# Editing a nanobody against a DUF4440 domain protein

The target is a DUF4440 domain-containing protein from a Blastocatellia bacterium.

Target sequence: MKSIFAAAALITVLSLCNLTDKLKPSANSNDRQTTTAEKENSEADREAVKNELMKLEKELTDASFAGDISVLARSIADDYVGTGADGSTQTKNQLLASTKPDKVTKSWTITDAQLVSLSKDSAVLTYVQTQLLRNGRTFRARITDTFVKRDGHWLIQAEQQTIMK

Starting nanobody, numbered sequentially rather than by an antibody scheme: QVQLQESGGGLVQAGGSLRLSCAASGNTLLIYAMGWYRQAPGKEREFVASITDDGSTKYADSVKGRFTISRDNAKNTVYLQMNSLKPEDTAVYYCAVGKIRIFRFSEDIDYWGQGTQVTVSS

Every structure and outcome here is computed, and none is measured.

## CDR1 and the center of CDR3

The first variant is Leu30Phe/Ser106Asp. Binder Leu30 rests against target Phe139 and Ile163, while Ser106 grazes target Gln90 and Ser98. The pair is predicted to weaken binding, so the starting nanobody remains the working design. No reliable pose emerges to explain why.

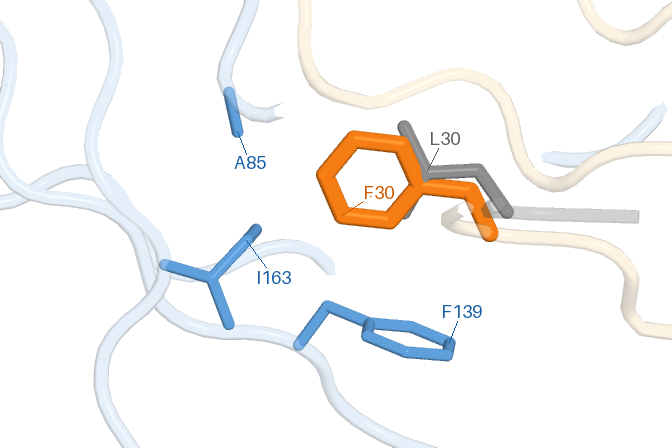
Leu30Phe near target Ala85, Phe139 and Ile163, with the old side chain gray, the new one orange and target residues blue. Throughout, dashed lines are the polar contacts of just the one model drawn; only those that persist from model to model count as bonds in the text.

Arg101Lys/Phe103Leu changes an arginine that hydrogen-bonds to the target backbone at Ser64 and Lys100, and a ring lying against target Tyr127 and Gln129. The binder's modelled hold is stronger, and both edits carry forward. Lys101 keeps those bonds and adds one to the target's Ser64 side chain. Leu103 retains the ring's neighbors and also reaches target Thr61 and Ile143. A branched side chain may fit better there, though either edit could be responsible.

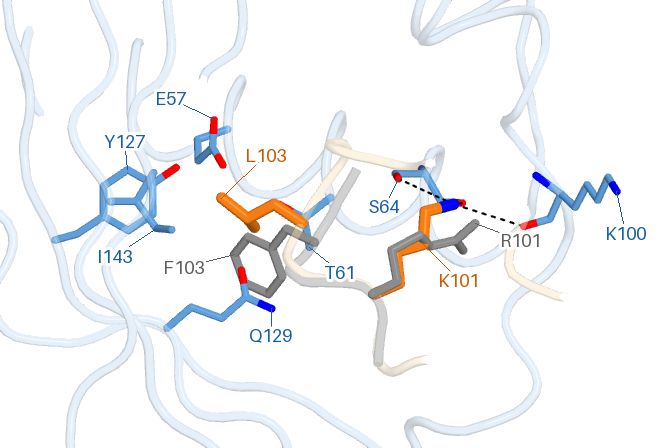
Arg101Lys/Phe103Leu with target Thr61, Ser64, Tyr127 and Ile143.

In Arg104Phe/Phe105Lys, the outgoing arginine forms salt bridges with target Glu57 and Glu159, and the outgoing phenylalanine covers target Gly82 to Gly84, Ser88 to Gln90, and Gln161. These edits reduce predicted binding and are dropped. Phe104 finds target Leu60 and Leu72 but cannot pair with the glutamates, and Lys105 covers less of the strands. Both losses plausibly outweigh the new hydrophobic contact.

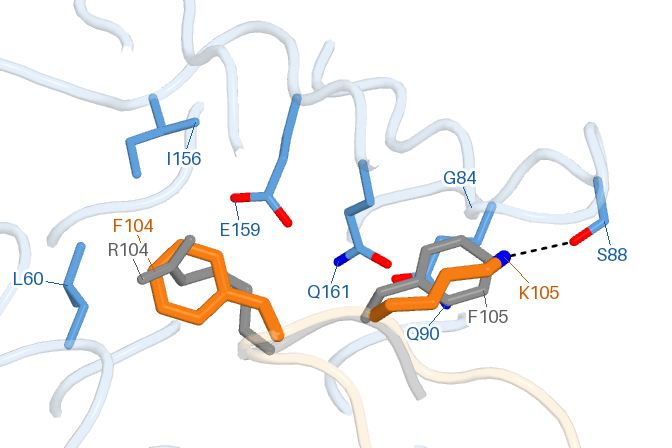
Arg104Phe/Phe105Lys with target Leu60, Gly84, Ser88 and Glu159.

Ile102Phe/Phe105Tyr enlarges both that strand-covering ring and an isoleucine touching target Phe139 and Gln161. The variant is expected to associate less readily than the working design. It cannot be placed with confidence, so crowding is only a guess.

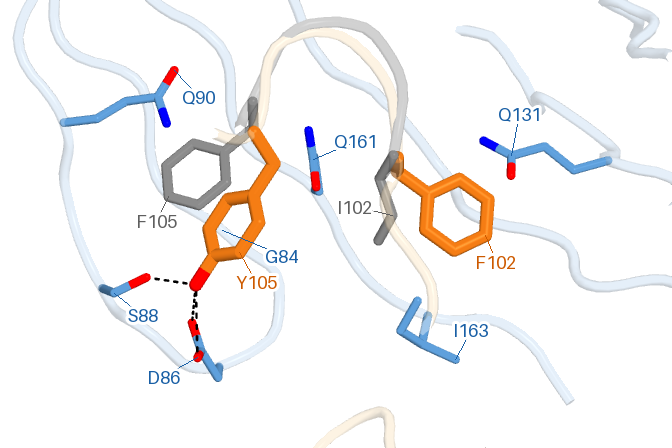
Ile102Phe/Phe105Tyr with target Gly84, Ser88, Gln90 and Gln161.

Phe105His/Glu107Pro replaces the same ring, along with a glutamate close to the like-charged target Asp86. The pair strengthens predicted binding and joins the working design. His105 still lies on the strands and now hydrogen-bonds to target Ser88 and the backbone of Gly84 and Ser88. Pro107 also touches target Ser88. The gain may come from these bonds, from relief of charge repulsion, or both.

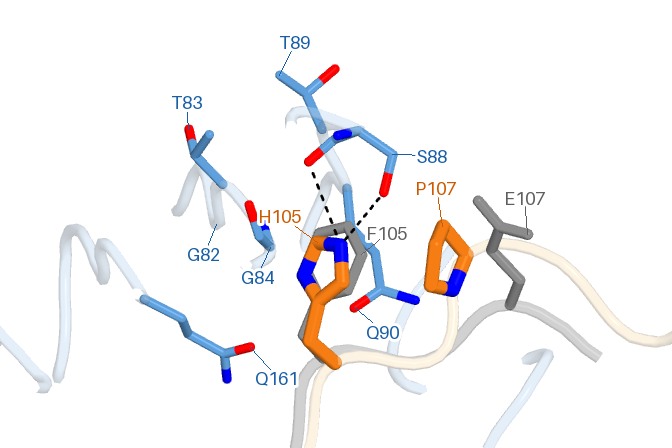
Phe105His/Glu107Pro with target Thr83, Gly84, Ser88 and Gln90.

## CDR2 and the strand-facing side of CDR3

In Asp54Gln/Ser106Arg, the original aspartate only brushes target Asn135 and Arg137, while the serine's backbone hydrogen-bonds to target Gln90 and Ser98. The computed hold is far weaker, and neither edit stays. Without a dependable pose, the cause remains open.

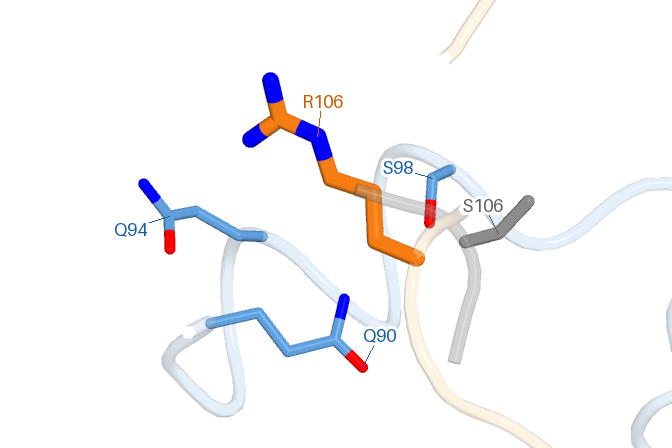
Ser106Arg with target Gln90, Gln94 and Ser98.

Asp53Gly/His105Pro edits the aspartate that forms a salt bridge with target Arg137 and the histidine bonded to target Gly84 and Ser88. This sharply reduces predicted binding, and the working design stands. The pose is uncertain, but glycine cannot form a salt bridge and proline cannot donate hydrogen bonds, so either may be costly.

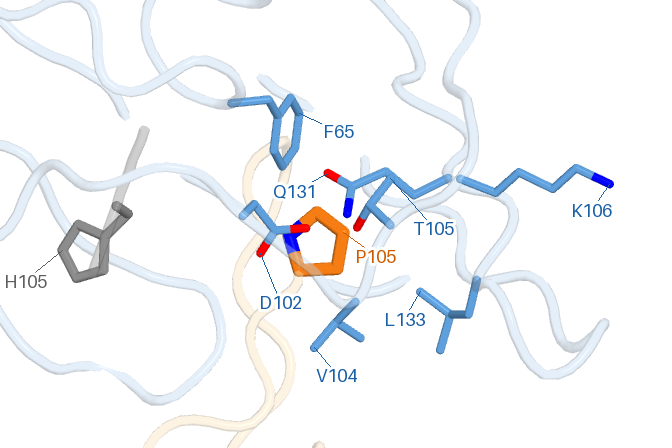
His105Pro, with the variant laid onto the earlier design's pose, and target Phe65, Asp102, Val104 and Leu133.

Leu103Phe/His105Arg alters the leucine nestled among target Thr61, Tyr127, Gln129 and Ile143, plus the histidine on the strands. The variant is predicted to associate far less readily and is set aside. No trustworthy contacts are available. The starting nanobody accommodates Phe103, so that ring is not simply too large to fit.

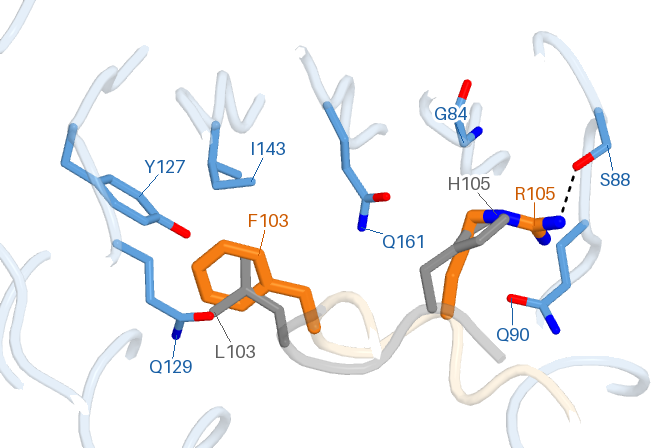
Leu103Phe/His105Arg with target Gly84, Ser88, Tyr127 and Ile143.

Asp53Gln/Leu103Tyr changes the same leucine and the binder's partner for target Arg137. The pair greatly weakens modelled binding and is not kept. No convincing pose results, although losing the charge pair and burying a hydroxyl are both possible penalties.

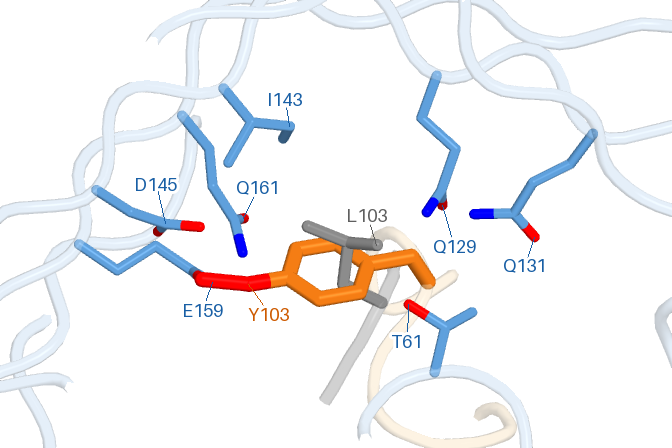
Leu103Tyr with target Thr61, Gln129, Ile143 and Asp145.

Lys101Arg/His105Gly replaces the lysine contacting target Ser64 and Phe65, and the histidine bonded to target Gly84 and Ser88. The predicted hold is far weaker, so the working design stays. The binder shifts: Arg101 pairs with target Asp102, the Gly105 backbone bonds to target Ser98, and Leu103 leaves target Thr61, Tyr127 and Gln129. A ring at binder position 105 may help seat the whole loop.

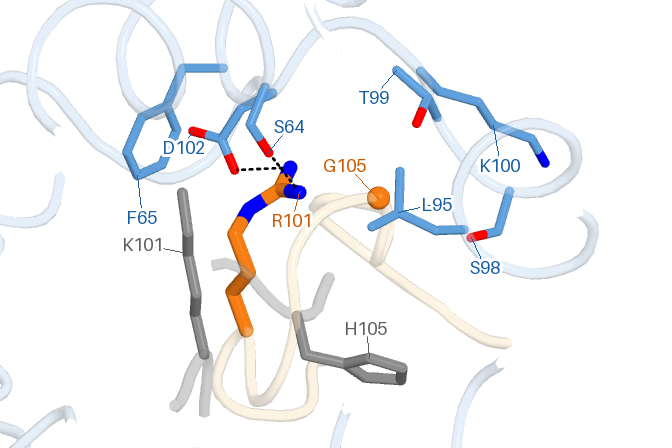
Lys101Arg/His105Gly, with the old binder laid onto the new pose, and target Ser64, Phe65, Ser98 and Asp102.

Lys101Arg/His105Phe returns those same residues to their starting identities. This reduces computed binding, so Lys101 and His105 remain. Phe105 covers the strands without hydrogen bonds, and Arg101 bonds to the target backbone but misses the Ser64 side chain. The polar contacts probably matter, though their shares cannot be separated.

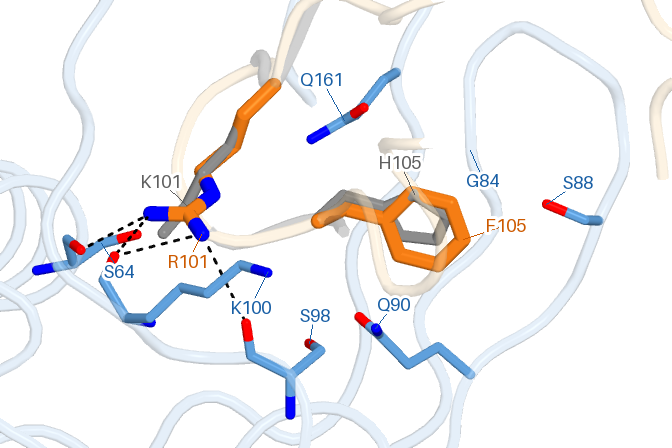
Lys101Arg/His105Phe with target Ser64, Gly84, Ser88 and Lys100.

## The CDR1 leucines and the CDR3 flank

Leu29Gly/Leu30Glu swaps out leucines that lean on target Asp86 and Ile163, respectively. The variant is expected to associate much less readily and is dropped. The Gly29 backbone bonds to target Arg137, while Glu30 still touches target Ile163 but brings negative charge near Asp86. Repulsion and lost leucine packing are likely contributors.

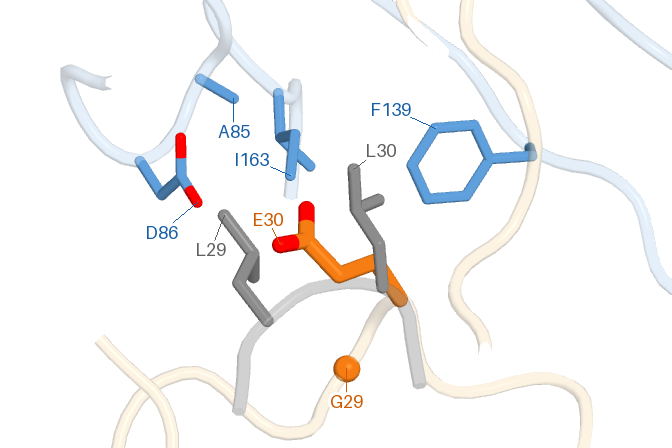
Leu29Gly/Leu30Glu with target Ala85, Asp86, Phe139 and Ile163.

His105Gln/Ser106Pro edits the histidine on the strands and the serine whose backbone bonds to target Gln90 and Ser98. The pair weakens predicted binding and is not retained. In a shifted pose, Gln105 meets target Leu95 and Ser98, Pro106 meets target Lys100 and Asp102, and Lys101 loses its bonds to target Ser64. Losing the ring or constraining the backbone may displace the loop.

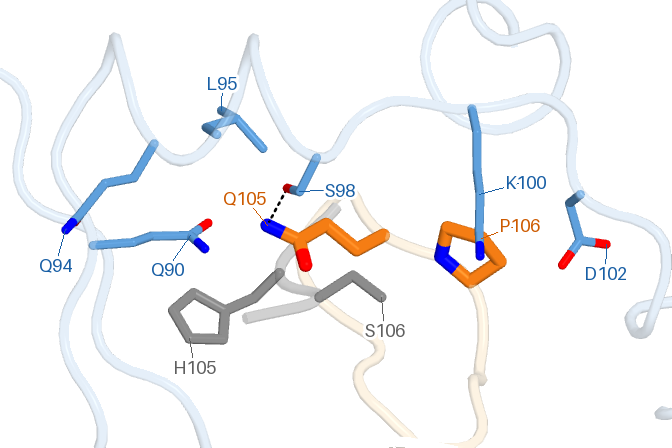
His105Gln/Ser106Pro, with the old binder laid onto the new pose, and target Leu95, Ser98, Lys100 and Asp102.

Ser106Phe/Pro107Asp changes that serine and the proline resting on target Ser88. The modelled hold is weaker, leaving the working design as it is. The binder moves, with Phe106 touching target Ser98 but lacking the serine's backbone bonds, and Asp107 finding no lasting partner. This stretch may need its existing shape to lie against the target.

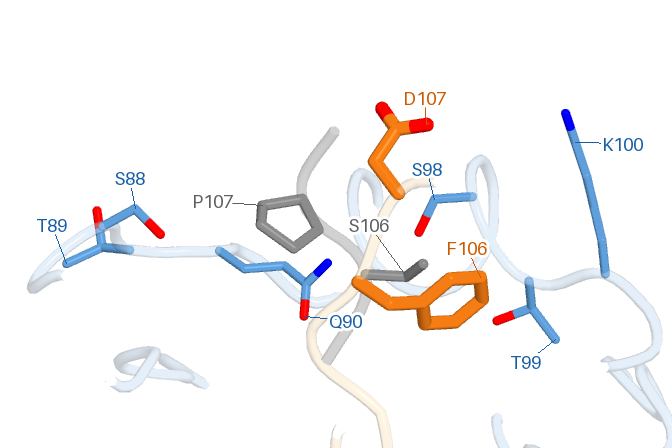
Ser106Phe/Pro107Asp with target Ser88, Gln90 and Ser98.

## Around target Asn135 and Phe139

Asp54Asn/Asp110Ser removes the charge from an aspartate skimming target Asn135 and Arg137, and from another with no persistent target contact. The edits boost predicted binding and carry forward. Asn54 hydrogen-bonds to the side chain and backbone of target Asn135. Binder Thr52 gains a bond to that residue as Tyr32 loses one, and Ser110 remains unengaged. An amide can donate hydrogen bonds where a carboxylate cannot, which may explain the gain, though an indirect effect of Ser110 is possible.

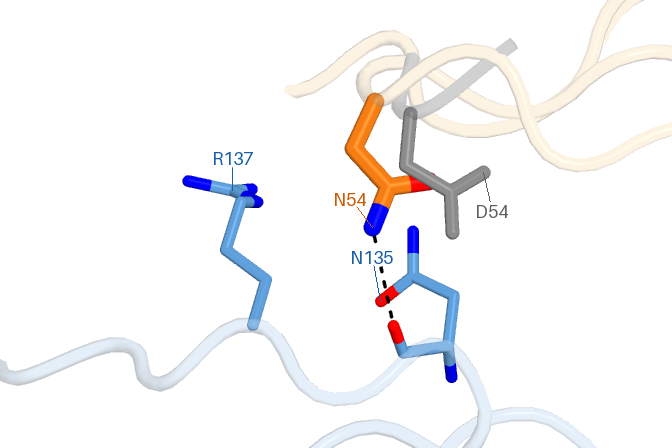
Asp54Asn with target Asn135 and Arg137.

In Gly98Leu/Ile102Val, the original glycine has no regular partner, and the isoleucine touches target Phe139, Ala141 and Gln161. The variant is predicted to associate more readily and becomes the working design. Leu98 reaches target Val104, while Val102 gives up only target Ala141. Binder Leu30 trades target Ile163 for Ala85 and Asp86. The added hydrophobic contact at Leu98 is a plausible cause, but neither edit is tested alone.

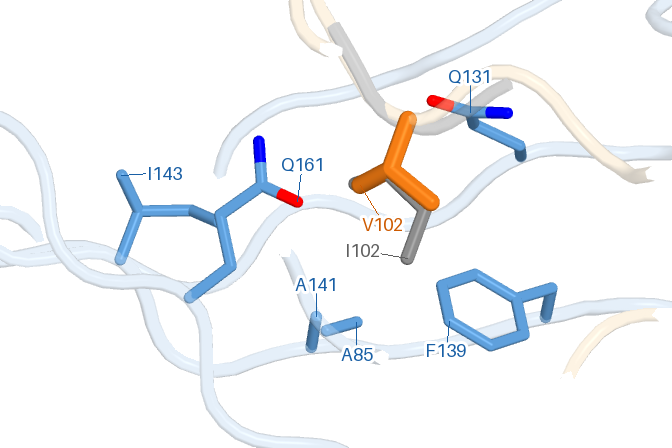
Ile102Val with target Phe139, Ala141 and Gln161.

Leu29Arg/Asp53Met replaces the leucine against target Asp86 and the aspartate that bonds to target Asn135 and pairs with Arg137. The edits greatly reduce computed binding and are discarded. Arg29 lies against target Ile163, Met53 hardly reaches the aspartate's partners, and binder Thr52 loses its bond to target Asn135. Disruption of the CDR2 polar network probably contributes.

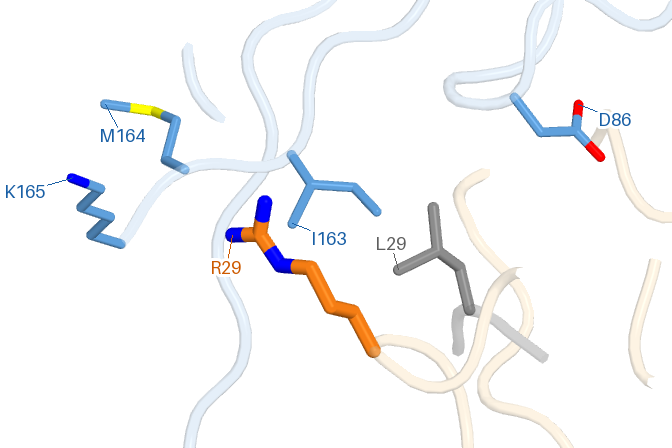
Leu29Arg with target Asp86, Ile163, Met164 and Lys165.

## The whole interface

The best design carries Asp54Asn/Gly98Leu/Arg101Lys/Ile102Val/Phe103Leu/Phe105His/Glu107Pro/Asp110Ser. It is predicted to bind far better than the start, with a confidently modelled interface.

Final sequence: QVQLQESGGGLVQAGGSLRLSCAASGNTLLIYAMGWYRQAPGKEREFVASITDNGSTKYADSVKGRFTISRDNAKNTVYLQMNSLKPEDTAVYYCAVLKIKVLRHSPDISYWGQGTQVTVSS

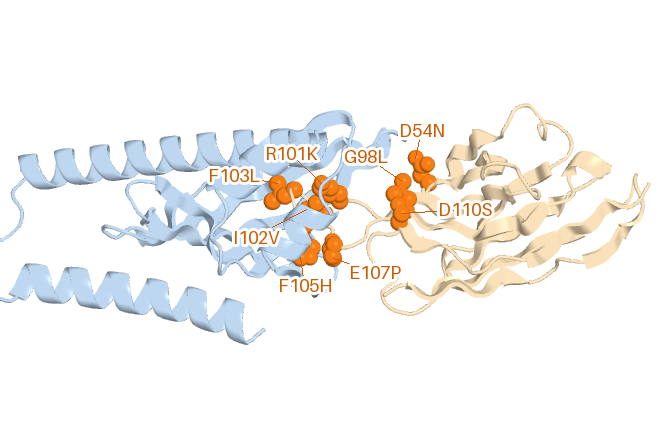
The final complex, with the target pale blue, the binder pale orange and side chains that differ from the start as orange spheres.

The predictions favor an interface carried by binder residues 101 to 105, although paired edits make each preference an inference. Lys101 bonds to target Ser64, and the moderately sized aliphatic Val102 and Leu103 fit against target Phe139 and Tyr127, respectively. Arg104 supplies positive charge for target Glu57 and Glu159. Position 105 does best with histidine, a ring that both covers the strands and hydrogen-bonds to them. Hydrophobic Leu98, small Ser106 and uncharged Pro107 flank this core.

In CDR2, the predictions favor an acid at 53 facing target Arg137 and a short amide at 54 facing target Asn135. In CDR1, they favor keeping the leucines at 29 and 30. They argue against negative charge near target Asp86, losing the salt bridges of binder Asp53 or Arg104, aromatic bulk at binder positions 102, 103 or 106, and removing the ring at 105.